The target is a DUF7768 domain-containing protein from the Parcubacteria group.

Target sequence: MTKVFIASRIGAKTKKQFEKNLNRMKAFARFALLQGYEPEATGIYYCQFMNDFDQKEREWGIERGQERLKECKEIWVLEDGMAFSEGVTRDRKIARENDLLERVWNVDTVENYLKGNDPYGYELWLKSK

Starting minibinder: ASRPDAIARVARYLLERRRARRAADGDDDDDDDARHVVLTGDASDDVAAVRRLLRKSDRSRRSWFTAAERAEIERVLSQ

A model of the two together, with the target as the first chain:
């Protein structure tokens, strides 16, 4: 399967918002699997053993994630009518520099697909709101 | 196998060829090419984006792909 980087916000000021961001990335990663792609969700991965609330560990995880991004074929981003976060903007720049294809997915498209095809992924998506 | 996914596969192929060419030749081409290939799933817009990239490959001194590959790309984009 083609490896695609899941560009979704992780960092947050509160643990509650951080958990919402994790749930959003998990649901988007499940969406990529259902489209037949291999999701590279480095934000989920590194946060299992790095403390994203510590600035040095956050920067460490970001650096490791950027190296894994360069090995992907595509970058996938969510669009909701708002400006992309600083982290997503940075990931998109790196993807452009490394000739990755960017695919933009509208949040309503992803939500409707999960609602109709993936009850567990839809539950994660709802918890991310 | 949807139309947007077929276009995306062509776009990915073209970008992989560009990346391989840059690695082999060194990056002395004008990297002011700020045009990143961004696809949204709208077939008309996505075809236009891929055709812009294809026109850049046509201006390259070295071919990115074979004549057979070029023909297949045109077939997909013209559907």
């Amino acid at each position: 399967m083609t490896k695609v980087f899941i560009a979704s916000r992780i960092g947050a000021k509160t643990k509650k918002q951080f958990e919402k961001n994790l749930n959003r990335m998990k649901a988007f990663a499940r969406f990529a699997l259902l489209q037949g792609y291999e999701p590279e969700a480095t934000g989920i991965y590194y946060c299992q053993f790095m403390n994203d609330f510590d600035q040095k560990e956050r920067e460490w995880g970001i650096e490791r994630g950027q190296e894994r991004l360069k090995e992907c074929k595509e970058i996938w981003v969510l669009e909701d009518g708002m400006a992309f976060s600083e982290g997503v903007t940075r990931d998109r720049k790196i993807a452009r520099e490394n000739d990755l294809l960017e695919r933009v997915w509208n949040v309503d498209t992803v939500e409707n697909y999960l609602k109709g095809n993936d009850p567990y992924g839809y539950e994660l998506w709802l918890k991310s709101k | 196998a949807s139309r947007p996914d077929a276009i995306a596969r062509v776009a990915r192929y073209l970008l992989e060829r560009r990346r391989a060419r840059r690695a082999a030749d060194g990056d002395d081409d004008d990297d002011d090419d700020a045009r990143h290939v961004v696809l949204t799933g709208d077939a008309s817009d996505d075809v236009a984006a891929v055709r812009r990239l294809l026109r850049k490959s046509d201006r390259s001194r070295r071919s990115w792909f074979t004549a057979a590959e070029r023909a297949e790309i045109e077939r997909v984009l013209s559907q």

Every structure and effect described here comes from a prediction model, and binding has not been measured.

## Positions 5, 11 and 36

What do the binder substitutions Asp5Thr, Ala11Tyr and His36Asp do together?

Result: The variant is computed to be strongly unfavorable, so the starting design remains the baseline. There, Asp5 bonds with target Tyr37 and Arg103, Ala11 rests against target Leu101, and His36 meets target Arg96 and Glu102. The variant cannot be placed reliably, leaving its contacts unknown.

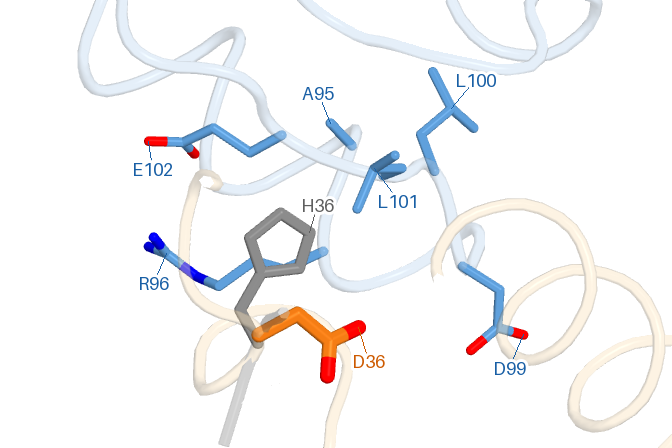
His36Asp overlaid on the earlier pose near target Arg96 and Glu102, with the old side chain gray, the new one orange and target residues blue. Here and below, any dashes link polar atoms that lie close in one sampled model; the text goes by what most predictions agree on, which may be fewer bonds.

## Two loop positions

How does the binder fare with Asp33Glu and Phe65Val?

Result: The pair is expected to enhance affinity and joins the baseline. Neither position holds a steady contact with the target before or after, so contacts do not explain the gain.

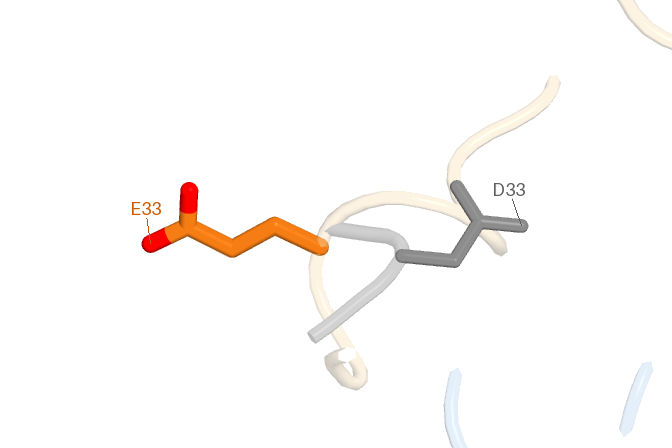
Asp33Glu, with the old binder overlaid on the new pose and no target residue close enough to draw.

## Positions 4 and 36

What follows from Pro4Asn and His36Ala?

Result: This variant is computed to be favorable and becomes the baseline. Asn4, in the first helix, grazes target Arg103, where proline had no lasting contact. Ala36 still sits against target Arg96, suggesting that a methyl group is enough at this loop position.

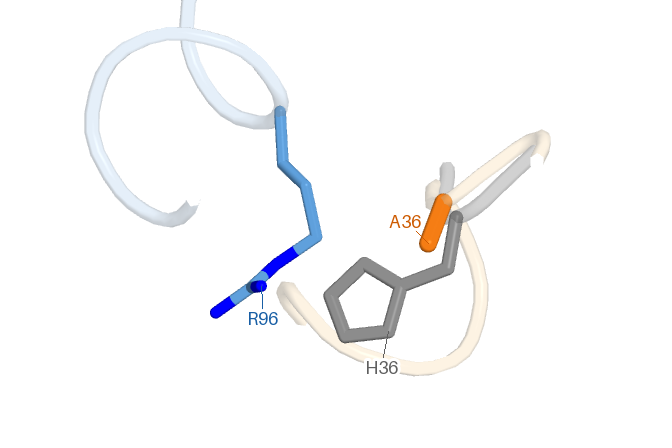
His36Ala beside target Arg96.

## Two hydroxyl groups

How do Asp5Ser and Leu39Thr compare with the baseline?

Result: They are expected to reduce affinity sharply and are dropped. Ser5 loses the hydrogen bond to target Tyr37. On the binder's strand, Thr39 keeps the backbone hydrogen bonds to target Glu102 and Val104 but gives up the packing against target Leu101. Both new side chains may be too short to reach their partners.

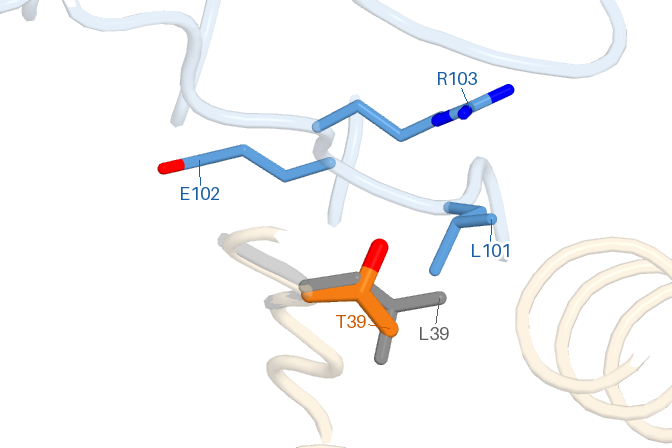
Leu39Thr with target Leu101, Glu102 and Arg103.

## Two aromatic rings

What happens with Leu15Tyr and Val37Phe?

Result: The combination is computed to be highly unfavorable, and the baseline stays. Leu15 on the helix and Val37 on the strand both contact target Leu101. Rings might overcrowd that shared space, although the variant yields no trustworthy pose to check.

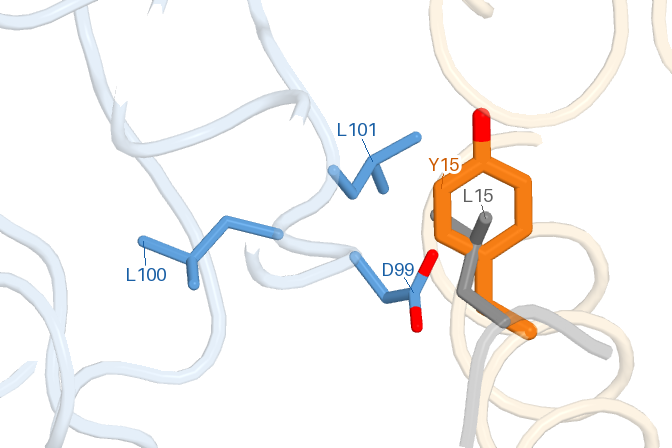
Leu15Tyr near target Asp99, Leu100 and Leu101.

## Positions 8 and 22

What is the effect of Ala8Arg with Arg22Tyr?

Result: Expected to reduce affinity greatly, this pair is set aside. Ala8 nestles against target Arg103. Arg8 adds a hydrogen bond to target Tyr37 but puts its positive charge beside that target arginine. Tyr22 loses the salt bridge to target Asp99, which binder Arg35 now engages. Poorer charge matching could contribute.

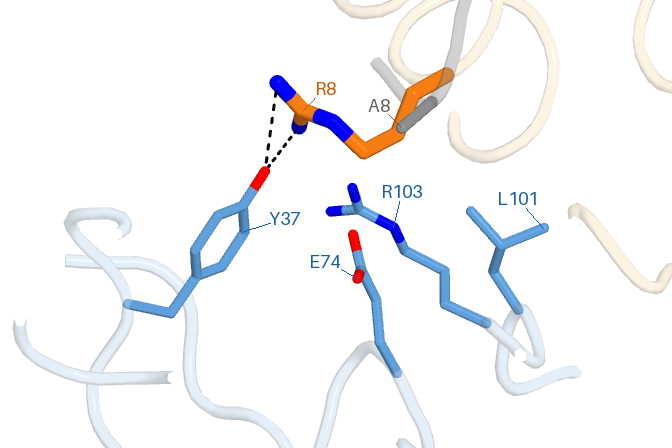
Ala8Arg among target Tyr37, Glu74, Leu101 and Arg103.

## Along the strand

Where do Ala36His, Val37Leu and Leu39His take the design?

Result: The trio is computed to be very unfavorable and is not kept. His36 gains a hydrogen bond to target Arg96, and Leu37 preserves valine's contacts. However, His39 lies against target Arg103 instead of Leu101, which also loses touch with binder Ala11. Disturbed hydrophobic packing may outweigh the added bond.

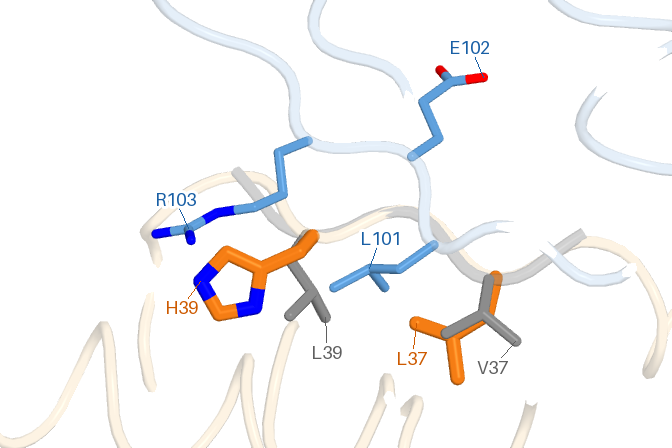
Leu39His and Val37Leu beside target Leu101, Glu102 and Arg103.

## Positions 15, 36 and 39

What about Leu15His, Ala36Met and Leu39Ile?

Result: These are expected to reduce affinity substantially, leaving the baseline in place. His15 hydrogen-bonds to the backbone of target Asp99, Met36 extends to target Ala95 and Glu102, and Ile39 touches target Arg103 as well as Leu101. Yet the binder shifts, and its Ala8 and Ala11 lose their packing. The new contacts may come at the expense of the helix's fit.

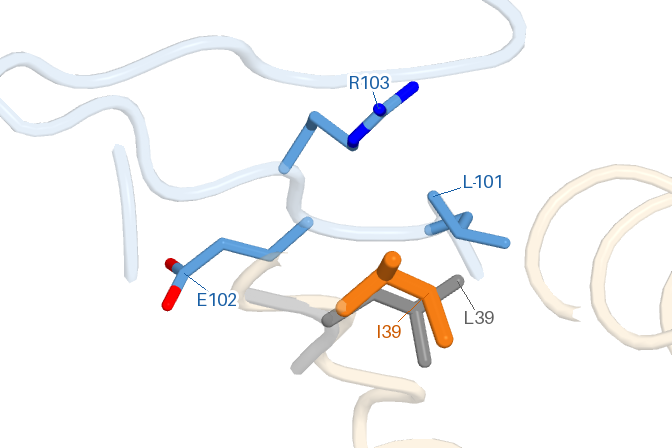
Leu39Ile with target Leu101, Glu102 and Arg103.

## Positions 8 and 32

How do Ala8Asp and Asp32Tyr turn out?

Result: The variant is computed to be strongly unfavorable and is discarded. Asp8 gains a salt bridge to target Arg103, while Tyr32 trades a salt bridge with target Lys93 for packing against it. That trade may be costly. Position 8 may also need to be small, since both the Arg8 and Asp8 variants separate binder Arg12 from target Thr2.

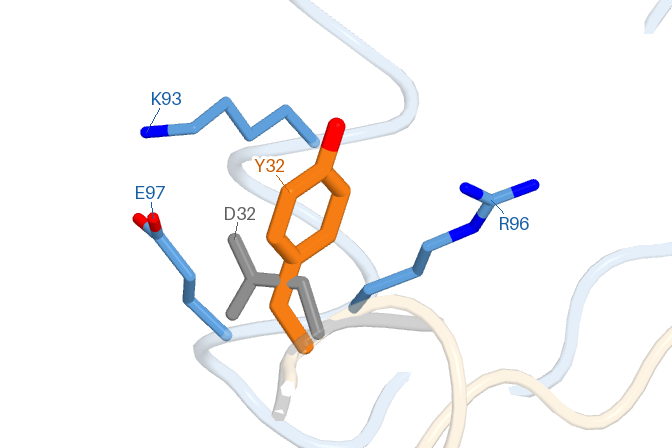
Asp32Tyr near target Lys93, Arg96 and Glu97.

## Two arginines

What comes of Arg22Glu and Arg35Pro?

Result: They are expected to reduce affinity, so neither is retained. Glu22 replaces a salt bridge to target Asp99 with a like charge, which probably repels it. Pro35 also removes the loop arginine's faint contacts with target Arg96 and Glu97.

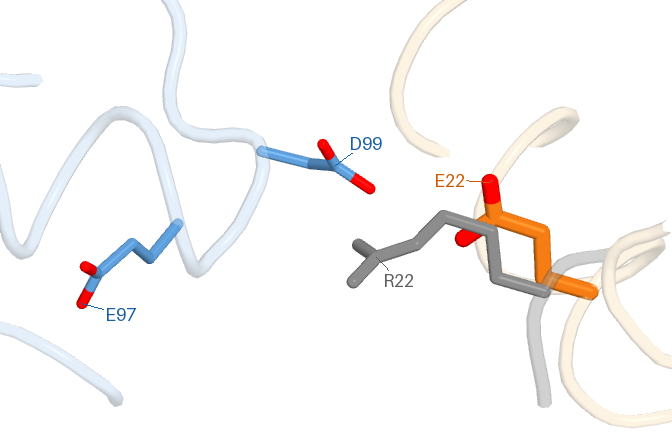
Arg22Glu with target Glu97 and Asp99.

## Positions 12, 33 and 40

How does the design respond to Arg12Lys, Glu33Asp and Thr40Asn?

Result: Though chemically conservative, the set is computed to be highly unfavorable and is dropped. Lys12 keeps the salt bridge to target Glu74 but exchanges packing with target Thr2 and Lys73 for Leu101. Asp33 loses a glancing contact with target Arg96, and position 40 still brushes target Val104. These modest differences do not readily explain so large an effect.

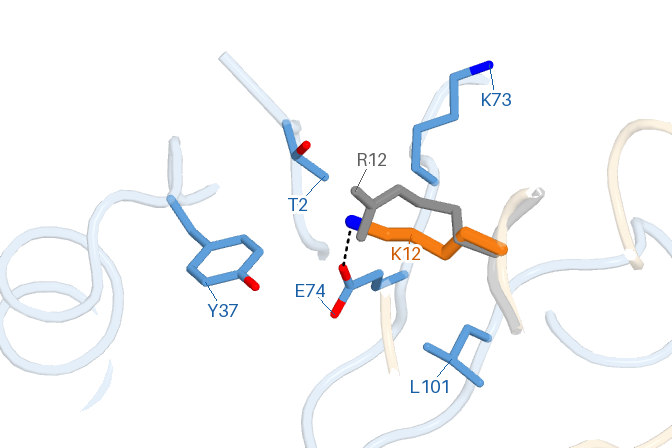
Arg12Lys among target Thr2, Lys73, Glu74 and Leu101.

## Glycine and histidine

What do Ala11Gly and Glu33His change?

Result: Expected affinity is about the same, and the baseline stands. Gly11 only skims target Leu101, but binder Arg12 now leans on that leucine, perhaps compensating for the missing methyl group. His33, like glutamate, makes only marginal contact with target Arg96.

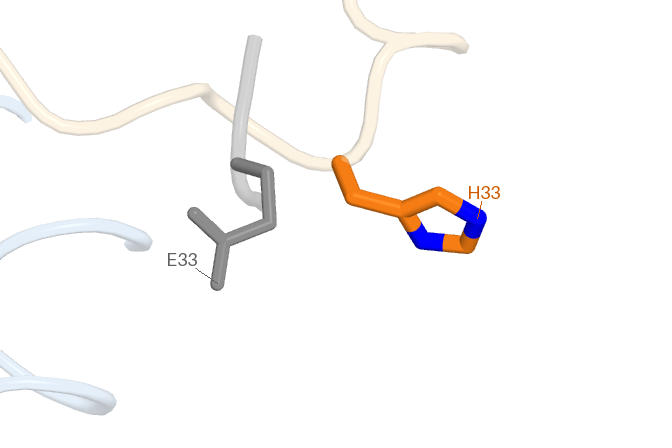
Glu33His, with the old binder overlaid on the new pose and no target residue within drawing distance.

## Positions 4, 15 and 16

What happens when Asn4Ser, Leu15Ser and Glu16Ile come together?

Result: The variant is computed to be roughly neutral and is not adopted. Ser4 still grazes target Arg103, Ser15 gives up most of the contact with target Leu101, and Ile16 rests on target Lys73 without a salt bridge. Binder Arg19 gains hydrogen bonds to target Asn98 and the Lys70 backbone, which may offset those losses.

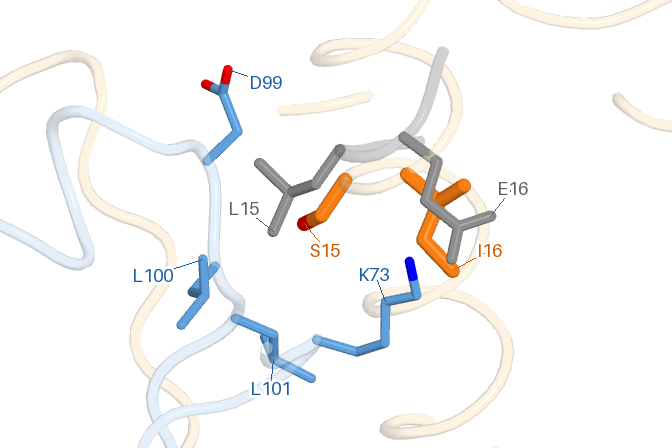
Leu15Ser and Glu16Ile near target Lys73, Asp99 and Leu101.

## Positions 16 and 22

How do Glu16Asn and Arg22Pro fare?

Result: This pair is computed to be unfavorable, so the baseline holds. Their salt bridges to target Lys73 and Asp99 disappear, although binder Arg35 forms one with Asp99. Proline lacks a backbone amide hydrogen and may also unsettle the helix.

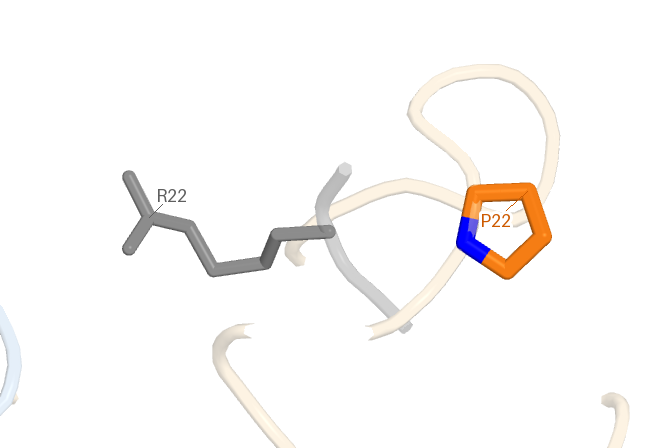
Arg22Pro, with the old binder overlaid on the new pose and no target residue near enough to show.

## Positions 19, 32 and 39

What is the outcome of Arg19His, Asp32His and Leu39Trp?

Result: Together they are expected to reduce affinity steeply and are rejected. His19 hydrogen-bonds to target Asp99, but His32 loses the salt bridge to target Lys93. In a shifted pose, Trp39 leaves target Leu101 for Arg103 and Trp105, and its backbone bonds to target Glu102 and Val104 are gone. The ring may be too bulky for this strand pairing.

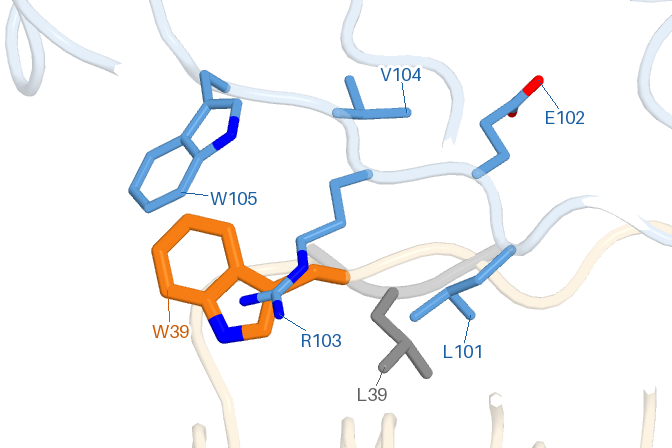
Leu39Trp alongside target Leu101 through Trp105.

## Positions 12 and 16

What do Arg12Glu and Glu16Thr do?

Result: Little change in affinity is expected, and the baseline is retained. Glu12 still lies against target Lys73 and Glu74, though it now faces Glu74 with a like charge. Thr16 scarcely reaches target Lys73. The two lost salt bridges therefore appear dispensable in this combination.

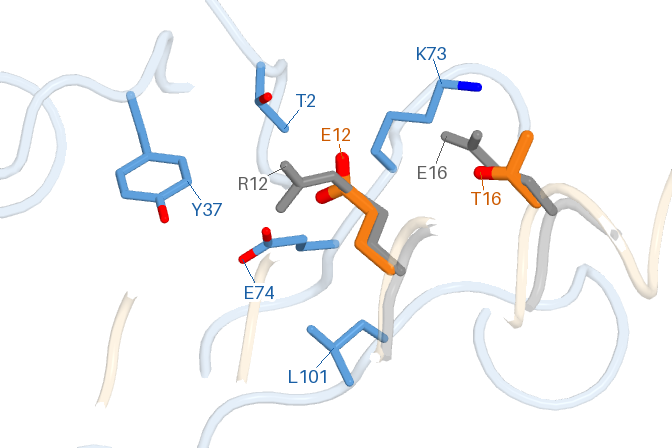
Arg12Glu and Glu16Thr near target Thr2, Lys73 and Glu74.

## Positions 5, 14 and 23

How do Asp5Glu, Leu14Val and Ala23Glu compare?

Result: They are expected to enhance affinity and enter the baseline. Glu5 keeps the hydrogen bond to target Tyr37, settles against that residue and forms a salt bridge with target Arg103. Elsewhere, binder Arg35 gains a salt bridge to target Asp99. Positions 14 and 23 make no consistent target contact, so glutamate's longer reach is a plausible explanation, though no variant isolates it.

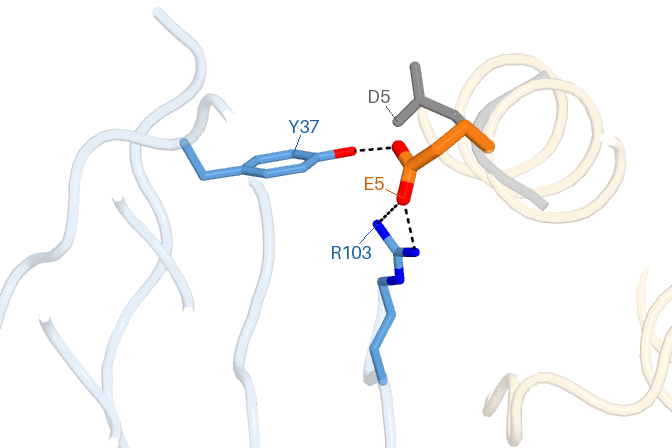
Asp5Glu with target Tyr37 and Arg103.

## What this target wants

The best design carries Pro4Asn, Asp5Glu, Leu14Val, Ala23Glu, Asp33Glu, His36Ala and Phe65Val, and is computed to be far more favorable than the start, with a confidently predicted interface.

Final sequence: ASRNEAIARVARYVLERRRARREADGDDDDDDEARAVVLTGDASDDVAAVRRLLRKSDRSRRSWVTAAERAEIERVLSQ

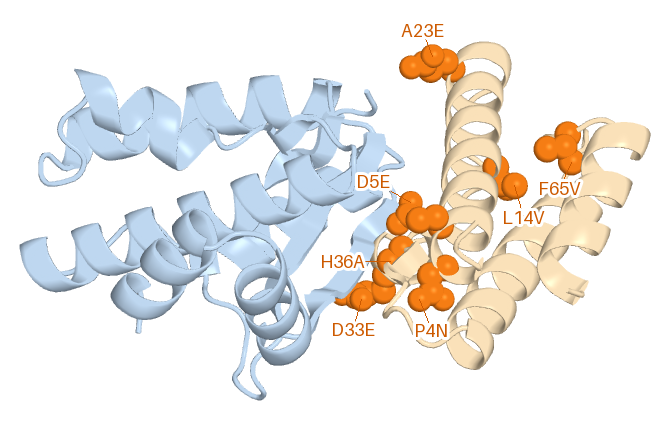
The final complex, with the target pale blue, the binder pale orange and side chains that differ from the start as orange spheres.

The predictions favor a binder strand whose backbone pairs with target Glu102 and Val104, with binder Val37 and Leu39 covering target Leu101. Every variant replacing Leu39 is computed to be much worse, although each also carries other substitutions. Small residues appear to suit binder positions 8, 11 and 36.

Around that core, the predictions favor glutamate at binder position 5 for target Tyr37 and Arg103, aspartate at 32 for target Lys93, and arginines, including Arg22, around target Asp99. The salt bridges from binder positions 12 and 16 look more negotiable, as does Leu15. The modelled results argue against aromatic rings around target Leu101, a negative charge facing target Asp99, and extra contacts that come with a displaced helix or strand.